# A minibinder for a DUF2059 domain-containing protein

The target was a DUF2059 domain-containing protein from a Cyclobacteriaceae bacterium.

Target sequence: MKLKYILSGVILLTTISFCQAQDSYTTALKKYFEASGSAEAFKTAVTSMMTNFKNMNAQVPEEFWKEMENEMLKTSIDDLVTLMVPVYKAHLSEADLKEIIKFYESSVGKKLAQKAPVITQESMQAGQQWGQVVAGKVMKKMQEKGY

Starting binder: SRDELYRQMLKGLPPALRHAFILAVARMAGVDNVEKEYPPDPDDGYPNSAVVAVKDEDGRVLGSRTLRLDASDEEVFAVKSFVRRVGEEYARRQ

Predicted starting complex, target first:
């Protein structure tokens, strides 16, 4: 009878996820994350943060970092969206999300979403140079104004 | 120590990644039934625990416990034993 209880447990977990009904804002935010390629952004963020913590904690075995990264990457988009609602809702209305989604549904918006991971990766090298140039120009202008 | 590492990681993670981190810690400890609710730590205001809940088919909570990130192996085992006991009690009444 353990299999029967295991199946009940799985059904219960699925029902719990399903019974946490999404409000209209959560539904819009999920569409935004799907349309914008936020799954890839999440993966990149996880990998980057693990690298940063590993570099600050040289004494911790690499196997720990690999296991932690793998387990963090198992988090579903639905879970991520649910947690991000208060962050986004503080800054963007549901109407704002719907306008952004319309952009990502356009041909150029779809292209941008599809190309965003490659653009981000290639931009990290060039953007460090560009960001250093821009920061230097901002610094210089601030010094000229007495800041 | 592991507690210091987890606190460093929790404080350094943006909010979007804290959820994934807490779930990862629970999975690495072998704990099931983790709720997404993360009460703030009274000491520093950061979430450092998860609610572990056993629910019926209708979503009613049959029992719950809080599991801290710094839980000892004994505390983890106690939470696992709690989940099993509540689940077995519920199944016996069906």
């Amino acid at each position: 009878m353990k299999l029967k209880y295991i199946l009940s447990g799985v059904i219960l977990l699925t029902t719990i996820s399903f019974c946490q009904a999404q409000d209209s804002y959560t539904t819009a935010l999920k569409k935004y994350f799907e349309a914008s390629g936020s799954a890839e952004a999440f993966k990149t963020a996880v990998t980057s943060m693990m690298t940063n913590f590993k570099n600050m904690n040289a004494q911790v075995p690499e196997e720990f970092w690999k296991e932690m990264e793998n387990e963090m990457l198992k988090t579903s988009i639905d879970d991520l969206v649910t947690l991000m609602v208060p962050v986004y809702k503080a800054h963007l209305s549901e109407a704002d999300l719907k306008e952004i989604i319309k952009f990502y549904e356009s041909s150029v918006g779809k292209k941008l979403a599809q190309k965003a991971p490659v653009i981000t990766q290639e931009s990290m090298q060039a953007g460090q140079q560009w960001g250093q140039v821009v920061a230097g120009k901002v610094m210089k202008k601030m010094q000229e104004k007495g800041y | 120590s592991r507690d210091e590492l987890y606190r460093q990681m929790l404080k350094g993670l943006p909010p979007a990644l804290r959820h994934a981190f807490i779930l990862a810690v629970a999975r690495m400890a072998g704990v099931d039934n983790v709720e997404k609710e993360y009460p703030p730590d009274p000491d520093d205001g950061y979430p450092n625990s998860a609610v572990v809940a056993v629910k019926d088919e209708d979503g009613r909570v049959l029992g719950s416990r809080t599991l801290r990130l710094d839980a000892s192996d004994e505390e983890v085992f106690a939470v696992k034993s709690f989940v099993r006991r509540v689940g077995e009690e519920y199944a016996r009444r069906q």

All structures and binding effects described here were computed, and none was measured.

## The first two helices

The first candidate changed the binder's M to F at position 9, L to Y at 17, R to Y at 27 and D to I at 56. With these edits, predicted binding fell sharply. Binder M9 had nestled among target M50, F53, F64, W65 and M68, and L17 against target F42, A45, V46 and M49. Rigid rings may have crowded these sites, but no reliable pose emerged to show it. The starting binder remained the working design.

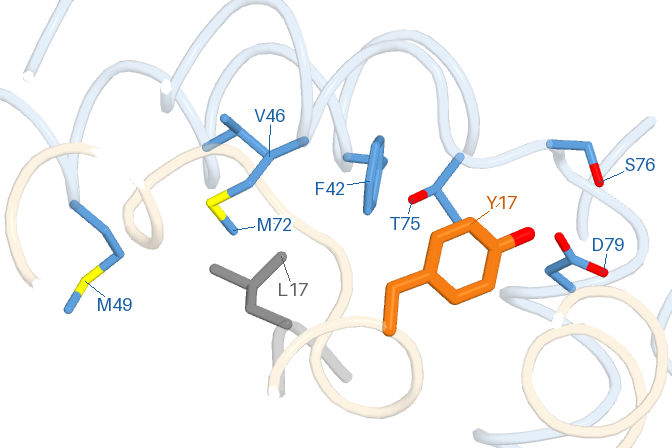
L to Y at position 17, overlaid on the earlier pose near target F42, V46 and M49, with the old side chain gray, the new one orange and target residues blue. Only one of the repeated predictions is pictured each time, with dashes for its possible hydrogen bonds; the text goes by what most predictions agree on, which may be fewer bonds.

Next came L to I at position 5, Q to Y at 8, K to L at 55 and E to R at 57. Against the working design, these were predicted to leave a far poorer binder, with no dependable pose. Binder L5 had touched target V60 and F64, and Q8 had hydrogen-bonded to target N57. Either contact might have suffered, and the candidate was dropped.

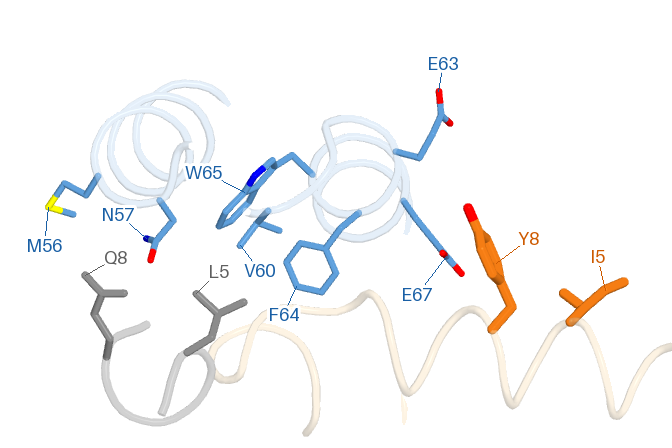
L to I at position 5 and Q to Y at 8, overlaid on the earlier pose near target N57, V60 and F64.

## Helix contacts and the flanking strand and loops

The candidate with R to L at position 2, P to L at 39 and P to E at 40 was modelled as a stronger binder and became the working design. None of the old residues had held a steady contact. Now L2 grazed target F64 and L39 met target L12, while E40 stayed free. The pose also shifted: binder L5 gained target N57 and W65, and P47 gained L83, although M9, L13 and L17 lost some contacts. No single edit could be credited.

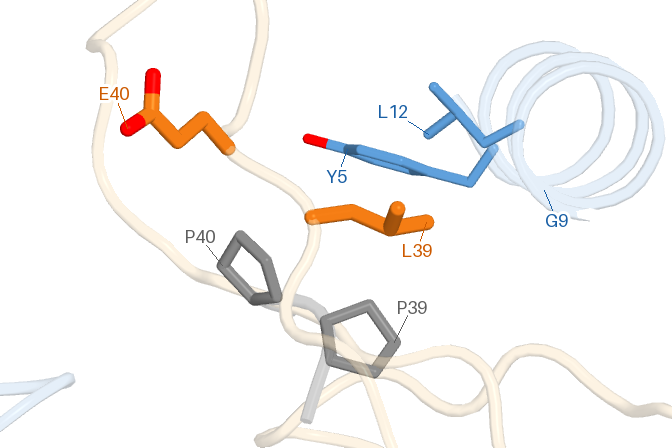
P to L at position 39 and P to E at 40 near target Y5, G9 and L12, with the old binder overlaid on the new pose.

Checked in silico, A to T at position 20 with P to I at 47 looked like an upgrade, and both were kept. Binder A20 had lain against target T75 and S76, whereas T20 touched M72 and S76 and hydrogen-bonded to D79. Threonine offers both a methyl and a hydroxyl, which plausibly suited this partly polar spot. Binder I47 kept proline's contacts with target L83 and P86 and also reached T82.

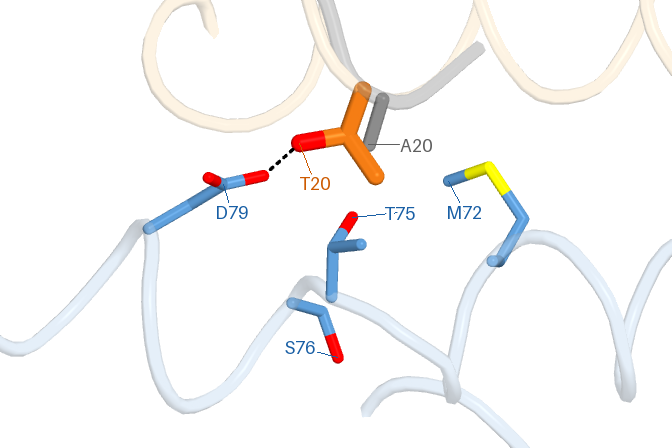
A to T at position 20, beside target M72, T75, S76 and D79.

Versus the working design, the candidate with Q to E at position 8, A to K at 16, E to L at 37 and I to Y at 47 was probably much weaker. It could not be docked with confidence and was discarded. The edits put a charge on the binder's partner for target N57, another near nonpolar L83, and a bulky ring where I47 had fitted. They also removed the glutamate lying against target I16. Any of these could have mattered.

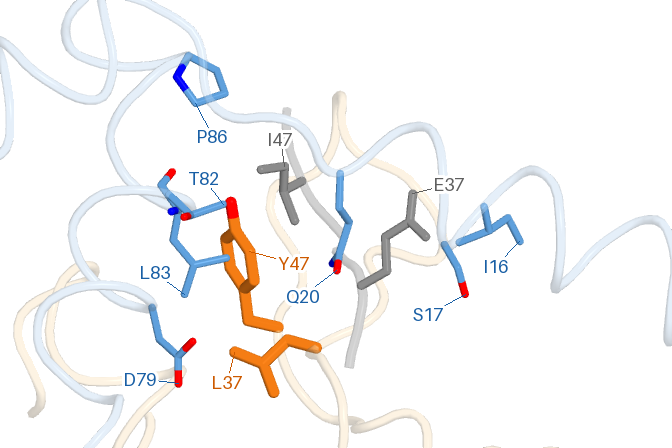
I to Y at position 47 and E to L at 37, overlaid on the earlier pose near target I16, T82, L83 and P86.

With K to I at position 36 and A to R at 91, binding was presumably much reduced, so neither was kept. Binder K36 had formed a salt bridge with target D79 and a backbone hydrogen bond to target Q20. Neither I36 nor R91 held a steady contact, and binder F21 lost target M68 and M72. Isoleucine cannot pair with a carboxylate, but with the changes reaching F21, the missing salt bridge was not a proven cause.

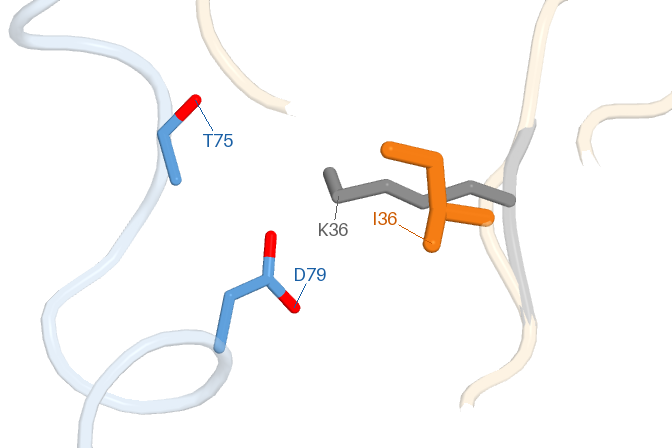
K to I at position 36, near target T75 and D79.

## Around the target's methionines

The next edits were F to G at position 21, E to N at 37 and Y to H at 46. They were predicted to leave a poorer binder than the working design and were rejected. Binder F21 had rested on target M68 and M72, whose flexible side chains mold well around a ring. Glycine, which has no side chain and tends to destabilize helices, only brushed M72. Binder N37 lost target I16, while H46 kept tyrosine's contact with V87.

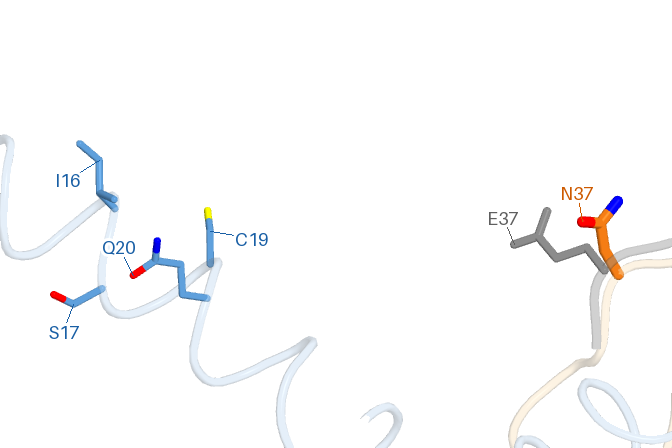
E to N at position 37, near target I16, S17, C19 and Q20.

The candidate with L to V at position 2, F to L at 21, K to E at 36 and G to D at 45 came out as a far weaker binder in the modelling. It had no credible pose and was set aside. The binder's side chains facing target F64, M68 and M72 had shrunk, and E36 would be expected to repel target D79, though these effects could not be separated.

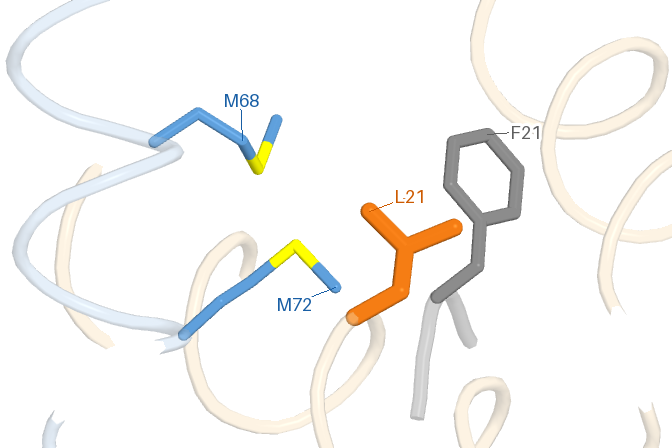
F to L at position 21, beside target M68 and M72.

In silico, L to M at position 13 with A to S at 29 looked like a wash, so the working design stood. Binder L13 had touched target F53, while the longer M13 reached M49 and M72 instead, apparently trading one nonpolar contact area for another. Position 29 made no steady contact in either form.

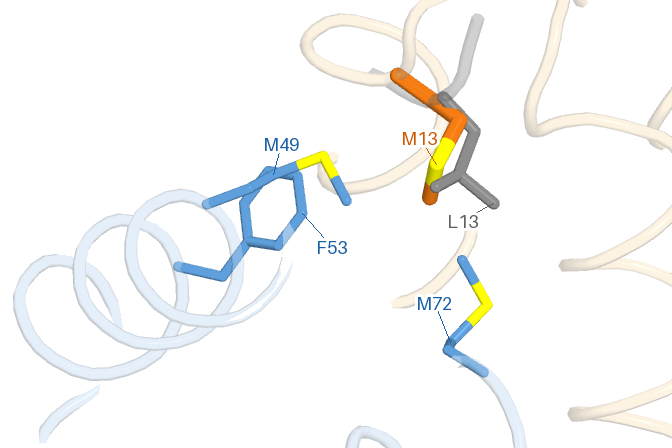
L to M at position 13, among target M49, F53 and M72.

## The strands and the helical face

Versus the working design, the candidate with E to N at position 37, L to D at 39 and L to A at 69 was probably a much weaker binder and was dropped. Binder E37 had touched target I16, L69 had only skimmed L83, and L39 no longer held a steady contact. These modest contacts did not explain why no trustworthy pose was found.

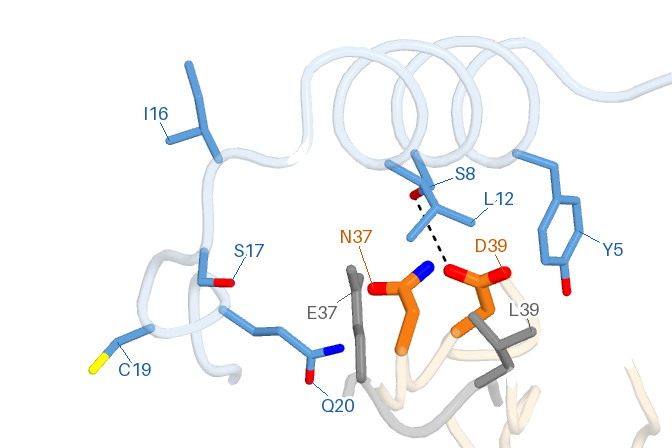
E to N at position 37 and L to D at 39, near target L12, I16 and Q20.

With A to Y at position 16 and M to L at 28, predicted binding was about maintained, and the edits were not adopted. Binder A16 had grazed target L83, whereas Y16 reached F42. Binder L28 kept methionine's contacts with target F64, E67 and M68 and added E71, but L2 lost F64. New contacts alone did not guarantee a predicted gain.

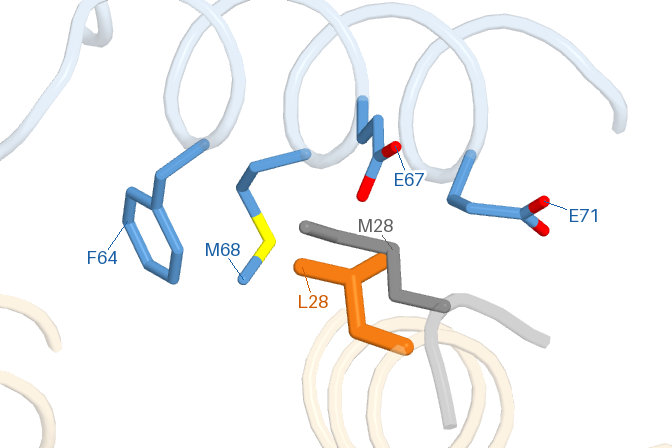
M to L at position 28, against target F64, E67, M68 and E71.

Against the working design, E to L at position 37, V to S at 51 and L to R at 69 were predicted to leave a far poorer binder. It lacked a convincing pose and was discarded. Binder E37 had met target I16, while V51 and L69 had lightly touched target I16 and L83. Making those last two positions polar may have disturbed the interface or the binder's own fold.

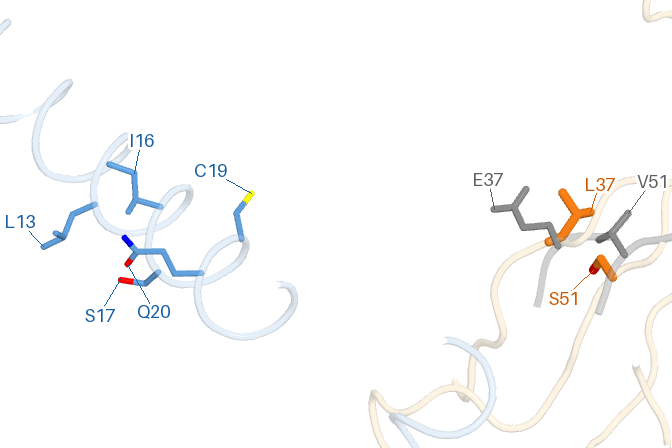
E to L at position 37 and V to S at 51, near target L13, I16 and Q20.

The candidate with L to I at position 5, Y to R at 6, A to S at 24 and E to Q at 37 was computed to bind far more weakly. It could not be placed reliably and was rejected. Binder L5 had fitted among target N57, V60, F64 and W65, Y6 against F64, and A24 against E71 and M72. Different branching, a new charge or a hydroxyl could each have upset these largely nonpolar contacts.

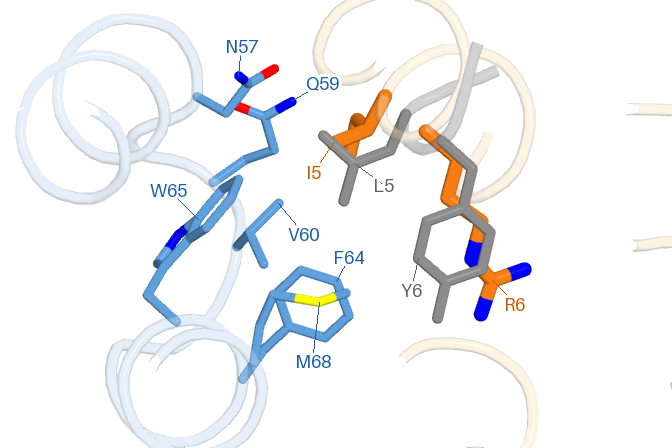
L to I at position 5 and Y to R at 6, near target V60, F64, W65 and M68.

## The second helix and its neighbors

Checked in silico, F to V at position 21 with K to R at 55 looked like a large downgrade, without a dependable pose, and was not kept. Binder K55 had only brushed target S17, and arginine preserved its charge. The likelier cause was losing the ring against target M68 and M72, consistent with the glycine and leucine candidates, although position 21 was never edited alone.

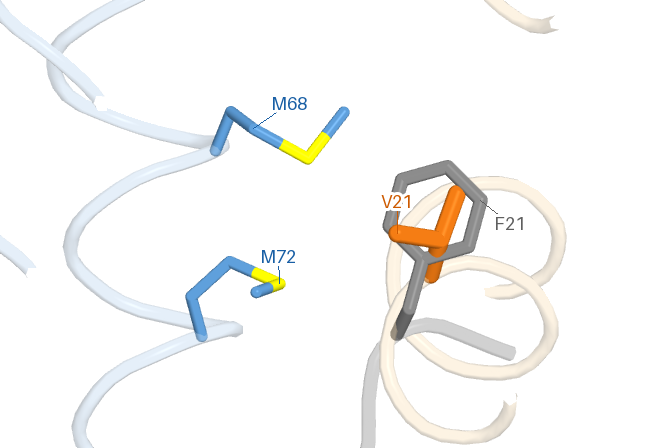
F to V at position 21, beside target M68 and M72.

Versus the working design, the candidate with L to M at position 13, L to A at 23, K to N at 36 and K to M at 80 was probably stronger, and it was carried forward. Binder M13 again exchanged target F53 for M49 and M72, while positions 23 and 80 had no steady contact before or after. Binder N36 gave up the salt bridge and only grazed target D79, but binder Y38 gained a hydrogen bond to that aspartate. The salt bridge therefore seemed dispensable when another donor took over. M13 had brought no clear gain earlier, so the credit stayed with the combination.

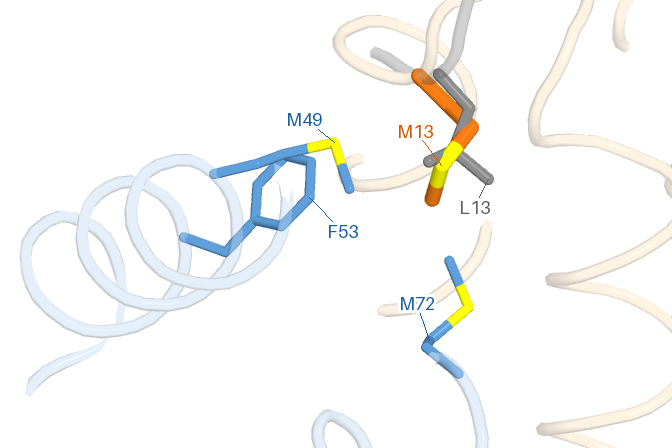
L to M at position 13, with target M49, F53 and M72.

## What the target wants from a binder

This last working design was the best overall, with a confidently modelled interface and far better predicted binding than the start.

Final binder: SLDELYRQMLKGMPPALRHTFIAAVARMAGVDNVENEYLEDPDDGYINSAVVAVKDEDGRVLGSRTLRLDASDEEVFAVMSFVRRVGEEYARRQ

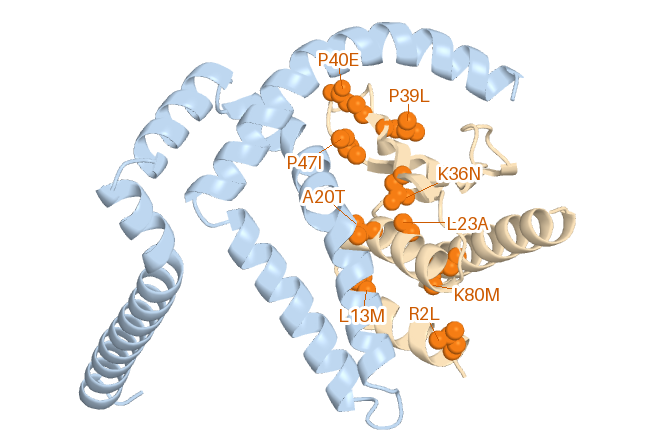
The final complex, with the target pale blue, the binder pale orange and side chains that differ from the start as orange spheres.

The predictions favored broad nonpolar coverage of the target's aromatic and methionine-rich surface. Binder L2, L5, Y6 and M28 surrounded target F64, M9 met M50, F53 and W65, and M13 and L17 covered M49 and M72. They also favored an aromatic ring at position 21 against target M68 and M72, with a small alanine at 24. Further along, binder Y38, Y46, I47 and L69 supplied aromatic or branched side chains to the patch of target T82, L83, P86 and V87.

At the polar sites, the favored design used neutral hydrogen-bonding groups: binder T20 and Y38 for target D79, and Q8 for target N57.

The predictions argued against shrinking F21, making position 36 nonpolar or acidic, and putting rings at 9 and 17 or charges beside the nonpolar patches. Every candidate that replaced E37 also fared worse, although that residue held no steady contact in the final model. Because edits always came in groups, these remain inferences about individual positions.